# Reshaping an antibody Fv against TfoX

The surface this antibody Fv covers on TfoX, a competence protein from Bacilli, is mostly helical, with a few loop residues. It mixes glutamates and lysines with neutral polar groups and aliphatic side chains.

Target sequence: MKISDMKNLGAINEEKLNSVGIKSAEELQSIGTEKAYLLVKDLVDDEACLHFLYALEGAIQDIPKKDLTDQQRTELRKLYQRAK

Starting Fv: VH: EVQLQQSGPELVQPGASVKISCKTSGYTYTSPYIHWVKQSHGKSLEWIGGIILTTGRTSYKQSFKDKATLTVDKSSSTAYMELNSLTSEDSAVYYCATGGFLYWGQGTLVTVSA VL: DILLTQSPAILSVSPGERVSFSCRASQSVDTNLHWFQQRINGSPRLLIEYASRSVSGIPSRFSGSGSGTDFTLTINSVESEDIADYYCQQSRNFPYTFGSGTKLEIK

This is the structural model for those sequences.
Amino acid sequence: MKISDMKNLGAINEEKLNSVGIKSAEELQSIGTEKAYLLVKDLVDDEACLHFLYALEGAIQDIPKKDLTDQQRTELRKLYQRAK
Amino acid sequence: EVQLQQSGPELVQPGASVKISCKTSGYTYTSPYIHWVKQSHGKSLEWIGGIILTTGRTSYKQSFKDKATLTVDKSSSTAYMELNSLTSEDSAVYYCATGGFLYWGQGTLVTVSA
Amino acid sequence: DILLTQSPAILSVSPGERVSFSCRASQSVDTNLHWFQQRINGSPRLLIEYASRSVSGIPSRFSGSGSGTDFTLTINSVESEDIADYYCQQSRNFPYTFGSGTKLEIK
């Protein structure tokens, strides 16, 4: 399945993920949100933002990013701050 | 830190079933995808399939689709693999792994006695 | 399924030597090729991901190269703790597949 067919992720996000070797929804699922975020941040887009983390996690869970829980968003913010 | 703890070794008779557990810990913010991998004695690793811990969605290698059943218990953060209709060819070490194979369980030896 | 062929089956070297492991894929896997170490009685350990990317906590003596069908894992100065089996694995196509393995022995 193409990454751009997932929730929350469009063609721009797909291009960034593809450029680091993540070329399918299944591979994104396999490596998980943290690794995908760090690969993109470290290799392609040093300005990768918190909303990208939300988009990735929502996509893997197959929910809109707005439907992430407050606890999930809090934990993703901690990851975001640690990665700066 | 992320850890995967598997259930202990199993000695079983042909035709029986076995259920292996993989308890995850150290995840606080993401839903891990749990891979299952077979390693027969003296042979390489073979991917069986995987399951998303929070949703229970599965994927299987086609050759294992009738052999293995993957399930989860969200409340205990535990993934399970059941192997049915065991034969001597199912004797192997079975691993769970996550984070795109970054983290591995310790392995579960299944021995199917003749 | 994508077949990964590792050669040679056994490498025997002295401490301090440079050693290279070969993995050849039956069709292109782009850079979606990863390397693992497995010590006796141990679980696999990820060494290199996406052909050449370092993994946190792995000694810098391990490096990887290649793309498409031909890949190499290199240990630039072998240590006694490197005695293990080494596997390549591809994630480009389902099902994921592993190579046949190369055993490293230290003289």

Every structure and binding outcome here comes from prediction, and nothing has been measured. Binder residues are marked HC (heavy chain) or LC (light chain), and unmarked residues belong to the target. Numbering runs sequentially along each chain. Each mutant is made from, and compared with, the best design so far, called the template.

## 1. LC Y50H

What happens when histidine replaces LC Tyr50 in CDR-L2?

Result: The swap is expected to reduce affinity sharply, so the starting Fv remains the template. The tyrosine lies against target Gly21 and Glu27 and hydrogen bonds to the latter. A smaller ring may be unable to cover that patch, though the mutant cannot be placed reliably enough to tell.

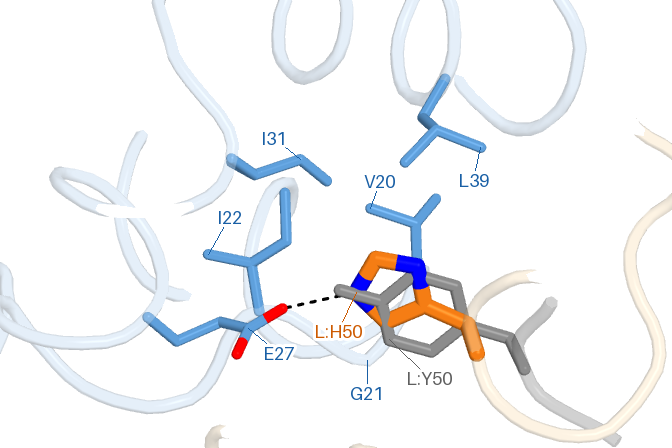
LC Y50H near Gly21, Glu27 and Ile31, with the old side chain gray, the new one orange and target residues blue. Here and below, any dashes link polar atoms that lie close in one sampled model; the text counts only contacts that most of the models share.

## 2. LC R92D

How does reversing the charge of LC Arg92 in CDR-L3 play out?

Result: A large loss of affinity is expected, and the swap is dropped. The arginine sits near the similarly charged target Lys23, so aspartate looks complementary on paper. Yet the mutant has no dependable binding geometry, and the contacts do not explain why.

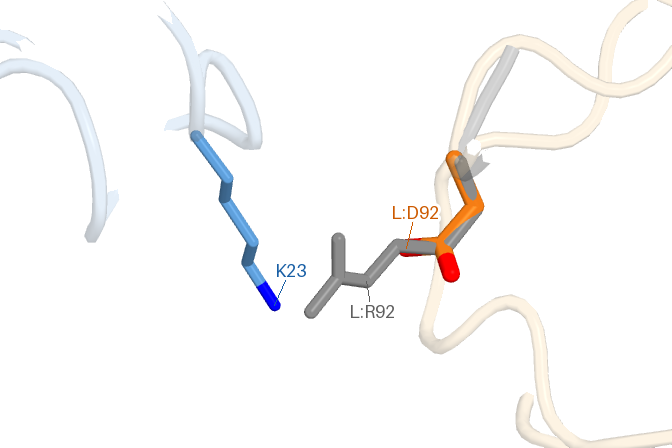
LC R92D beside target Lys23, with the mutant overlaid on the template's pose.

## 3. LC N32F + LC F94W

What comes of phenylalanine in CDR-L1 together with tryptophan in CDR-L3?

Result: The pair is expected to reduce affinity greatly and is not kept. In the template, LC Asn32 hydrogen bonds to Glu27 and the Gly21 backbone, while LC Phe94 rests on Glu26. A phenylalanine side chain cannot make the asparagine's bonds, but the mutant's placement is uncertain and neither swap can be blamed alone.

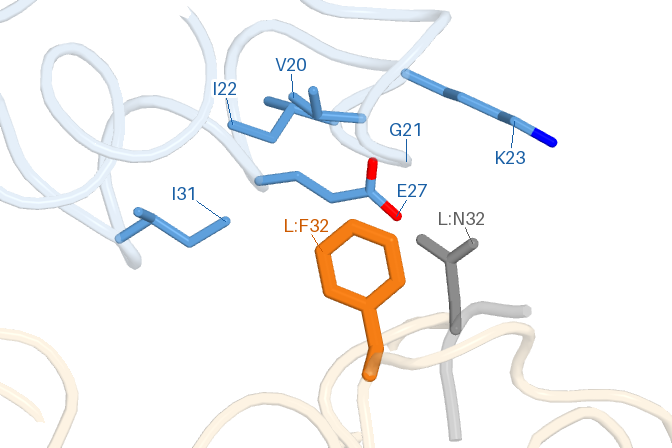
LC N32F among target Gly21, Lys23 and Glu27.

## 4. HC T55N + HC G99L

What do asparagine in CDR-H2 and leucine in CDR-H3 do together?

Result: They are expected to enhance affinity, and this mutant becomes the template. HC Thr55 only grazes Gln61, and its replacement grazes both Ile60 and Gln61. HC position 99 stays in marginal contact with Ser30 and Ile31, while HC Tyr29 loses a hydrogen bond to Glu34. These contacts neither explain the gain nor show which swap supplies it.

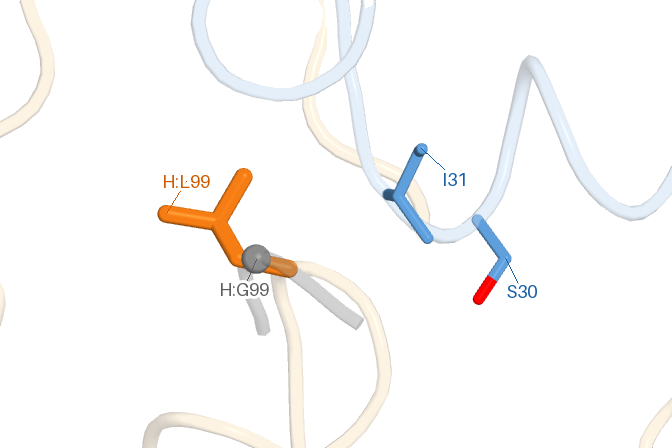
HC G99L next to target Ser30 and Ile31.

## 5. HC S31V

How does valine fare in place of HC Ser31 in CDR-H1?

Result: It is expected to reduce affinity, so serine stays. The serine brushes Glu57, Ile60 and Gln61, whereas valine finds no lasting contact and may suit these mostly polar surroundings less well. Packing is also lost between HC Thr30 and Glu57 and between HC Ile52 and Gln29. New contacts elsewhere with Ser30, Glu75 and Leu76 apparently do not compensate.

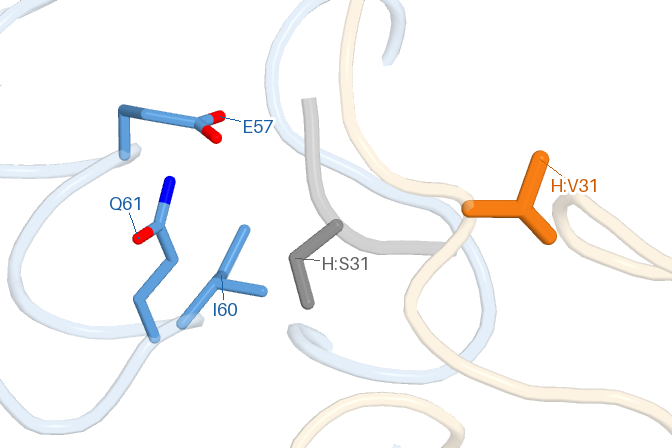
HC S31V with target Glu57, Ile60 and Gln61.

## 6. LC S91G

What if LC Ser91 in CDR-L3 becomes glycine?

Result: Expected affinity falls steeply, and the template is unchanged. Serine hydrogen bonds to Glu27, which glycine hardly reaches, and LC Tyr50 stops packing against that same glutamate. The small hydroxyl probably helps hold the target's carboxylate against the light chain.

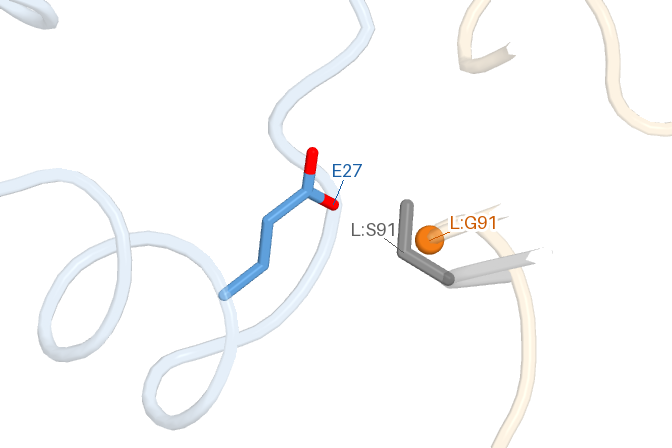
LC S91G beside target Glu27.

## 7. HC S31N + LC E49S

What follows from asparagine in CDR-H1 plus serine in the light-chain framework?

Result: This combination is expected to reduce affinity severely and is set aside. HC Ser31 touches the target only lightly, but LC Glu49 forms a salt bridge with Lys35. Losing that charge pair is a plausible cause, although the swaps come together and no trustworthy complex emerges.

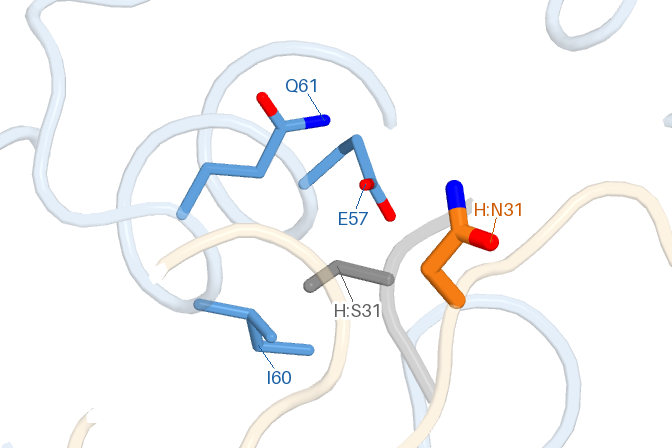
HC S31N overlaid on the template's pose, near target Glu57, Ile60 and Gln61.

## 8. LC N32M

How does methionine compare with LC Asn32 in CDR-L1?

Result: Much weaker binding is expected, so asparagine is retained. Methionine lies against Gly21, Lys23 and Glu27 but gives up the hydrogen bonds to Glu27 and the Gly21 backbone. LC Tyr50 also loses its packing with Glu27. Nonpolar contact seems a poor substitute for the amide here, which fits mutant 3 as well.

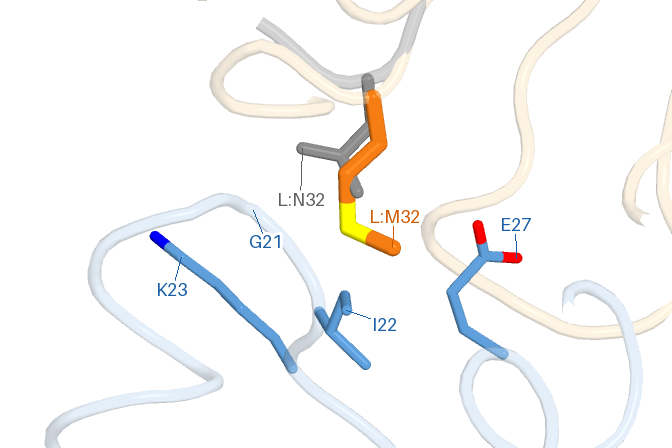
LC N32M among target Gly21, Ile22, Lys23 and Glu27.

## 9. HC P32A + HC G100F

What is the effect of alanine in CDR-H1 with phenylalanine in CDR-H3?

Result: Together they are expected to reduce affinity substantially, and neither is carried forward. HC position 32 has no stable target contact either way. HC Gly100 shares a backbone-to-backbone hydrogen bond with Ser30, which phenylalanine trades for packing against Ile31.

The hydrogen bonds from HC His35 to Ser30 and from LC Tyr50 to Glu27 also disappear, although LC Tyr96 gains one to Ser30 and LC Arg53 pairs with Asp42. Added bulk may disturb the fit, but removing proline could also reshape CDR-H1.

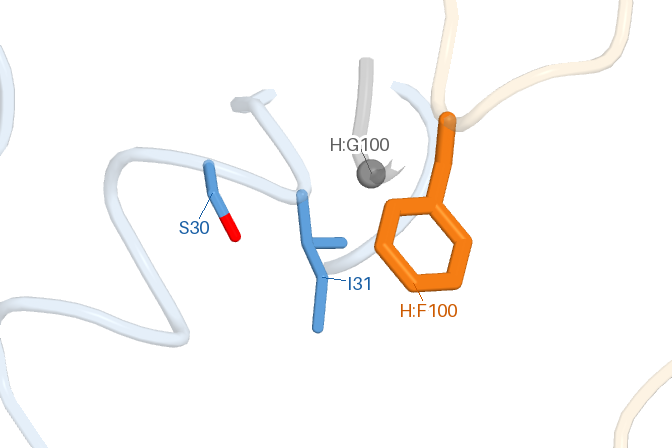
HC G100F next to target Ser30 and Ile31.

## 10. LC Y50W

What happens when tryptophan replaces LC Tyr50 in CDR-L2?

Result: The swap is expected to enhance affinity greatly and enters the template. Tyrosine's contacts with Glu27 give way to a hydrogen bond to the Gly21 backbone and packing against Gly21, Ile31 and Leu39. The indole probably suits this patch because it combines a broad nonpolar face with an NH donor. Elsewhere, HC His35 now packs against Ser30, and LC Ser91 against Glu27.

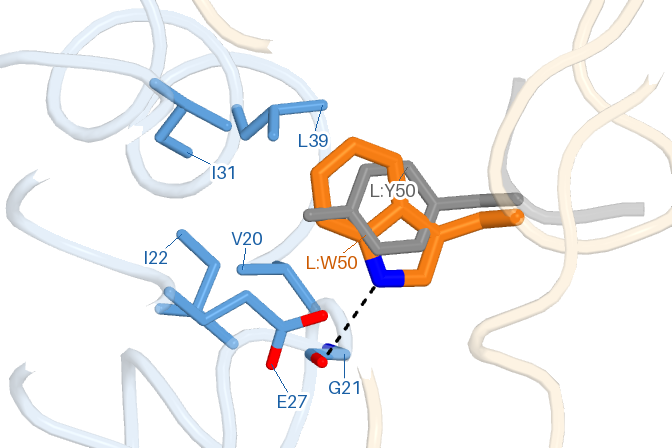
LC Y50W with target Gly21, Glu27, Ile31 and Leu39.

## 11. LC R53S

What does serine do in place of LC Arg53 in CDR-L2?

Result: Lower affinity is expected, and arginine stays. Its long side chain hydrogen bonds to the Val20 backbone, while serine makes no consistent contact. LC Trp50 also loses its bond to Gly21, though it picks up packing with Glu27. The arginine may therefore help position its neighbor as well as engaging the target itself.

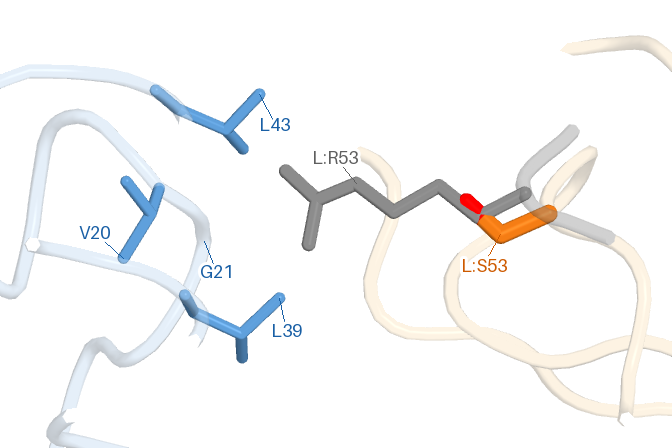
LC R53S near target Val20, Gly21, Leu39 and Leu43.

## 12. LC E49R

What if framework residue LC Glu49 becomes arginine?

Result: The reversal is expected to reduce affinity drastically and is discarded. It replaces the salt-bridge partner of Lys35 with another positive charge. Repulsion is plausible, though no reliable arrangement of the complex is available to check. Together with mutant 7, this suggests that the negative charge matters.

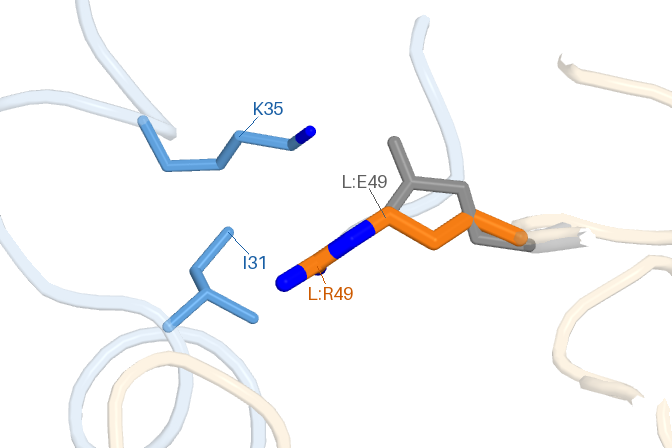
LC E49R overlaid on the template's pose, beside target Ile31 and Lys35.

## 13. HC T54S + HC G100L

How do serine in CDR-H2 and leucine in CDR-H3 fare as a pair?

Result: A steep drop in affinity is expected, leaving the template as it is. HC Thr54 hydrogen bonds to Gln61, which serine only skims. HC Leu100 keeps the backbone bond to Ser30 and packs against it, and LC Tyr96 gains contacts there too, but HC His35 loses its hydrogen bond to that serine. The same loss occurs in mutant 9, hinting that bulk at HC position 100 is disruptive, although neither mutant isolates it.

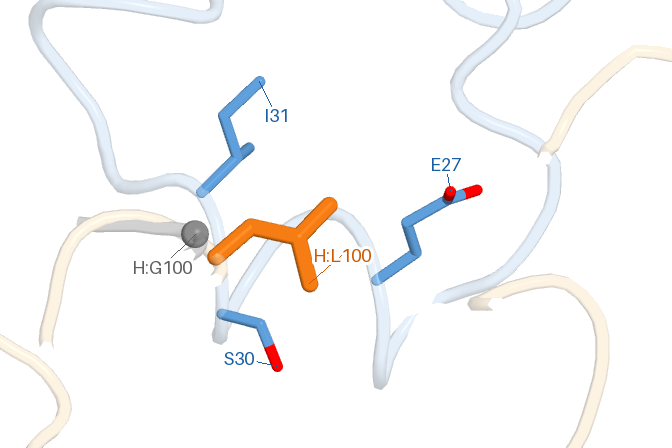
HC G100L with target Glu27, Ser30 and Ile31.

## 14. HC R57Y

What comes of exchanging HC Arg57 in CDR-H2 for tyrosine?

Result: Tyrosine is expected to reduce affinity sharply, so it is not adopted. Arginine lies against Asp62 and forms a salt bridge with it, whereas the neutral ring merely brushes Gln29. HC Tyr29, HC Thr30 and HC His35 all lose packing as well, suggesting that the arginine helps seat the heavy chain.

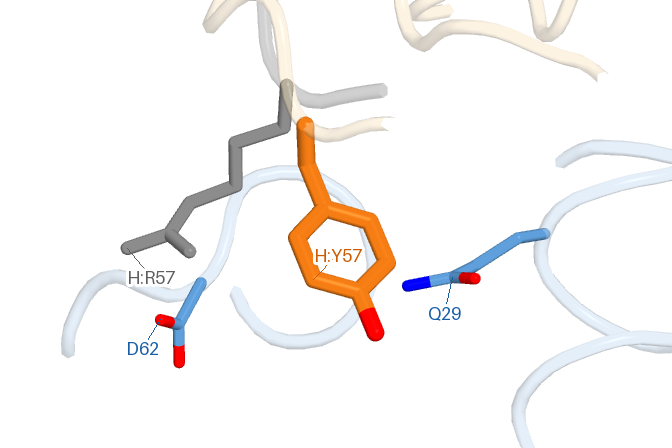
HC R57Y near target Gln29 and Asp62.

## 15. LC W50Y + LC R92K

What happens with tyrosine back in CDR-L2 and lysine in CDR-L3?

Result: This mutant is expected to bind far more weakly, and the template stands. LC Tyr50 recovers its Glu27 contacts but lacks tryptophan's backbone bond to Gly21 and its reach to Ile31 and Leu39. LC Lys92 loses the arginine's contact with Lys23. New hydrogen bonds from HC Ser31 to Glu57 and Gln61 do not make up the difference. Mutant 10 points to the missing tryptophan as the likely cause, though lysine may contribute.

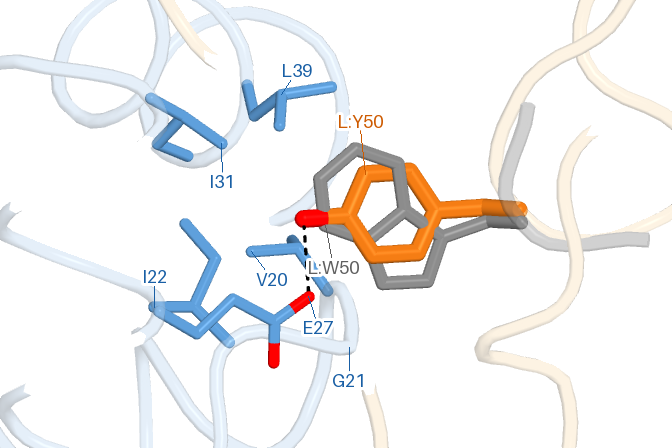
LC W50Y among target Gly21, Glu27, Ile31 and Leu39.

## 16. HC I52L

How does leucine compare with its isomer, HC Ile52, in CDR-H2?

Result: Leucine is expected to enhance affinity and joins the template. Isoleucine rests on Gln29, while leucine settles against Ile60 and Gln61. HC Thr54 gains packing with Gln61, as does HC Tyr29 with Arg82. Since size and hydrophobicity hardly change, moving the side chain's branch point probably improves the fit.

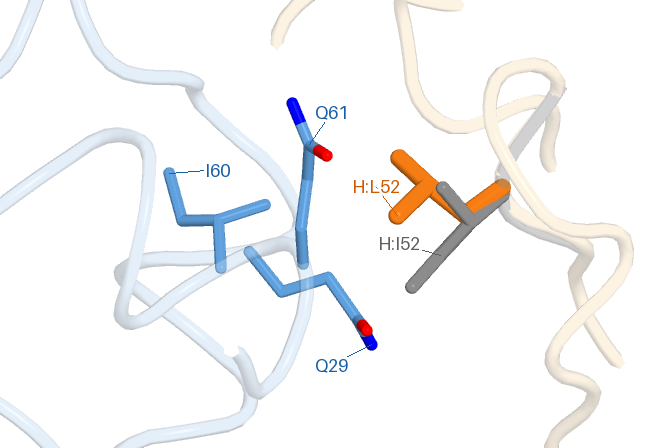
HC I52L with target Gln29, Ile60 and Gln61.

## 17. LC R92I

What if LC Arg92 in CDR-L3 becomes isoleucine?

Result: The swap is expected to leave affinity essentially unchanged, and the template keeps arginine. Isoleucine preserves the packing against Lys23 while removing the neighboring positive charge. That apparent repulsion therefore seems to cost little, and contact with the lysine may matter more.

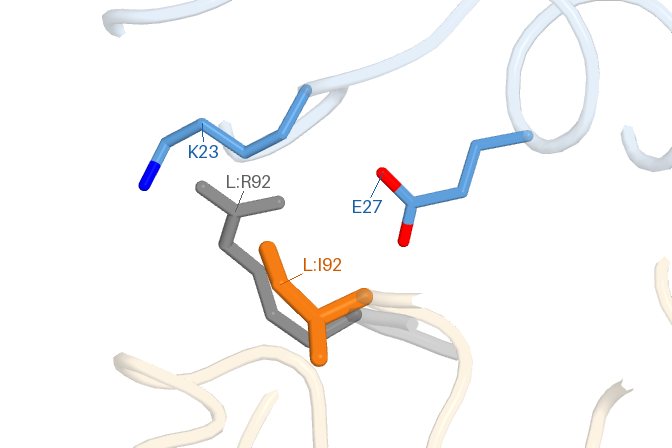
LC R92I beside target Lys23 and Glu27.

## Which design comes out best?

Mutant 16 is the best overall, carrying HC I52L + HC T55N + HC G99L + LC Y50W. Its interface is modelled with confidence, and its predicted affinity is far higher than that of the starting Fv.

Final Fv: VH: EVQLQQSGPELVQPGASVKISCKTSGYTYTSPYIHWVKQSHGKSLEWIGGILLTNGRTSYKQSFKDKATLTVDKSSSTAYMELNSLTSEDSAVYYCATLGFLYWGQGTLVTVSA VL: DILLTQSPAILSVSPGERVSFSCRASQSVDTNLHWFQQRINGSPRLLIEWASRSVSGIPSRFSGSGSGTDFTLTINSVESEDIADYYCQQSRNFPYTFGSGTKLEIK

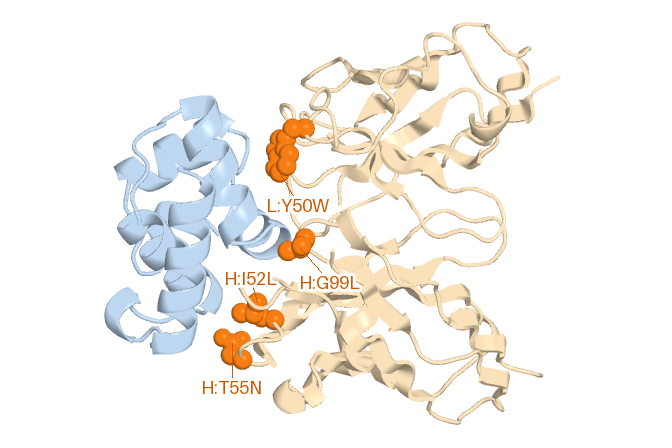
The whole final complex, with the target pale blue, the binder pale orange and side chains that differ from the start as orange spheres.

## What does this target want from a binder?

On the light chain, the predictions favor tryptophan at LC position 50, where it can bond to the Gly21 backbone and cover the nonpolar patch around Ile31. They favor compact hydrogen-bonding partners for Glu27, namely LC Asn32 and LC Ser91, along with acidic LC Glu49 opposite Lys35 and the long donor LC Arg53 reaching Val20. LC position 92 accepts arginine or isoleucine, both of which lie against Lys23.

On the heavy chain, they favor HC Leu52 against Ile60 and Gln61, HC Arg57 beside Asp62, and small, polar HC Ser31. Target Ser30 is best served by hydrogen bonds with HC His35 and the HC Gly100 backbone. HC Asn55, which bonds to the Gln61 backbone in the final model, and HC Leu99 are supported only as a pair.

The predictions argue against smaller rings at LC position 50, aspartate at LC position 92, and removing the charged partners of Lys35 or Asp62. Bulk at HC position 100 also looks unfavorable, though it appears only in paired swaps. Extra nonpolar contact is not enough in itself: at LC position 32, gaining it at the cost of hydrogen bonds is expected to reduce affinity sharply.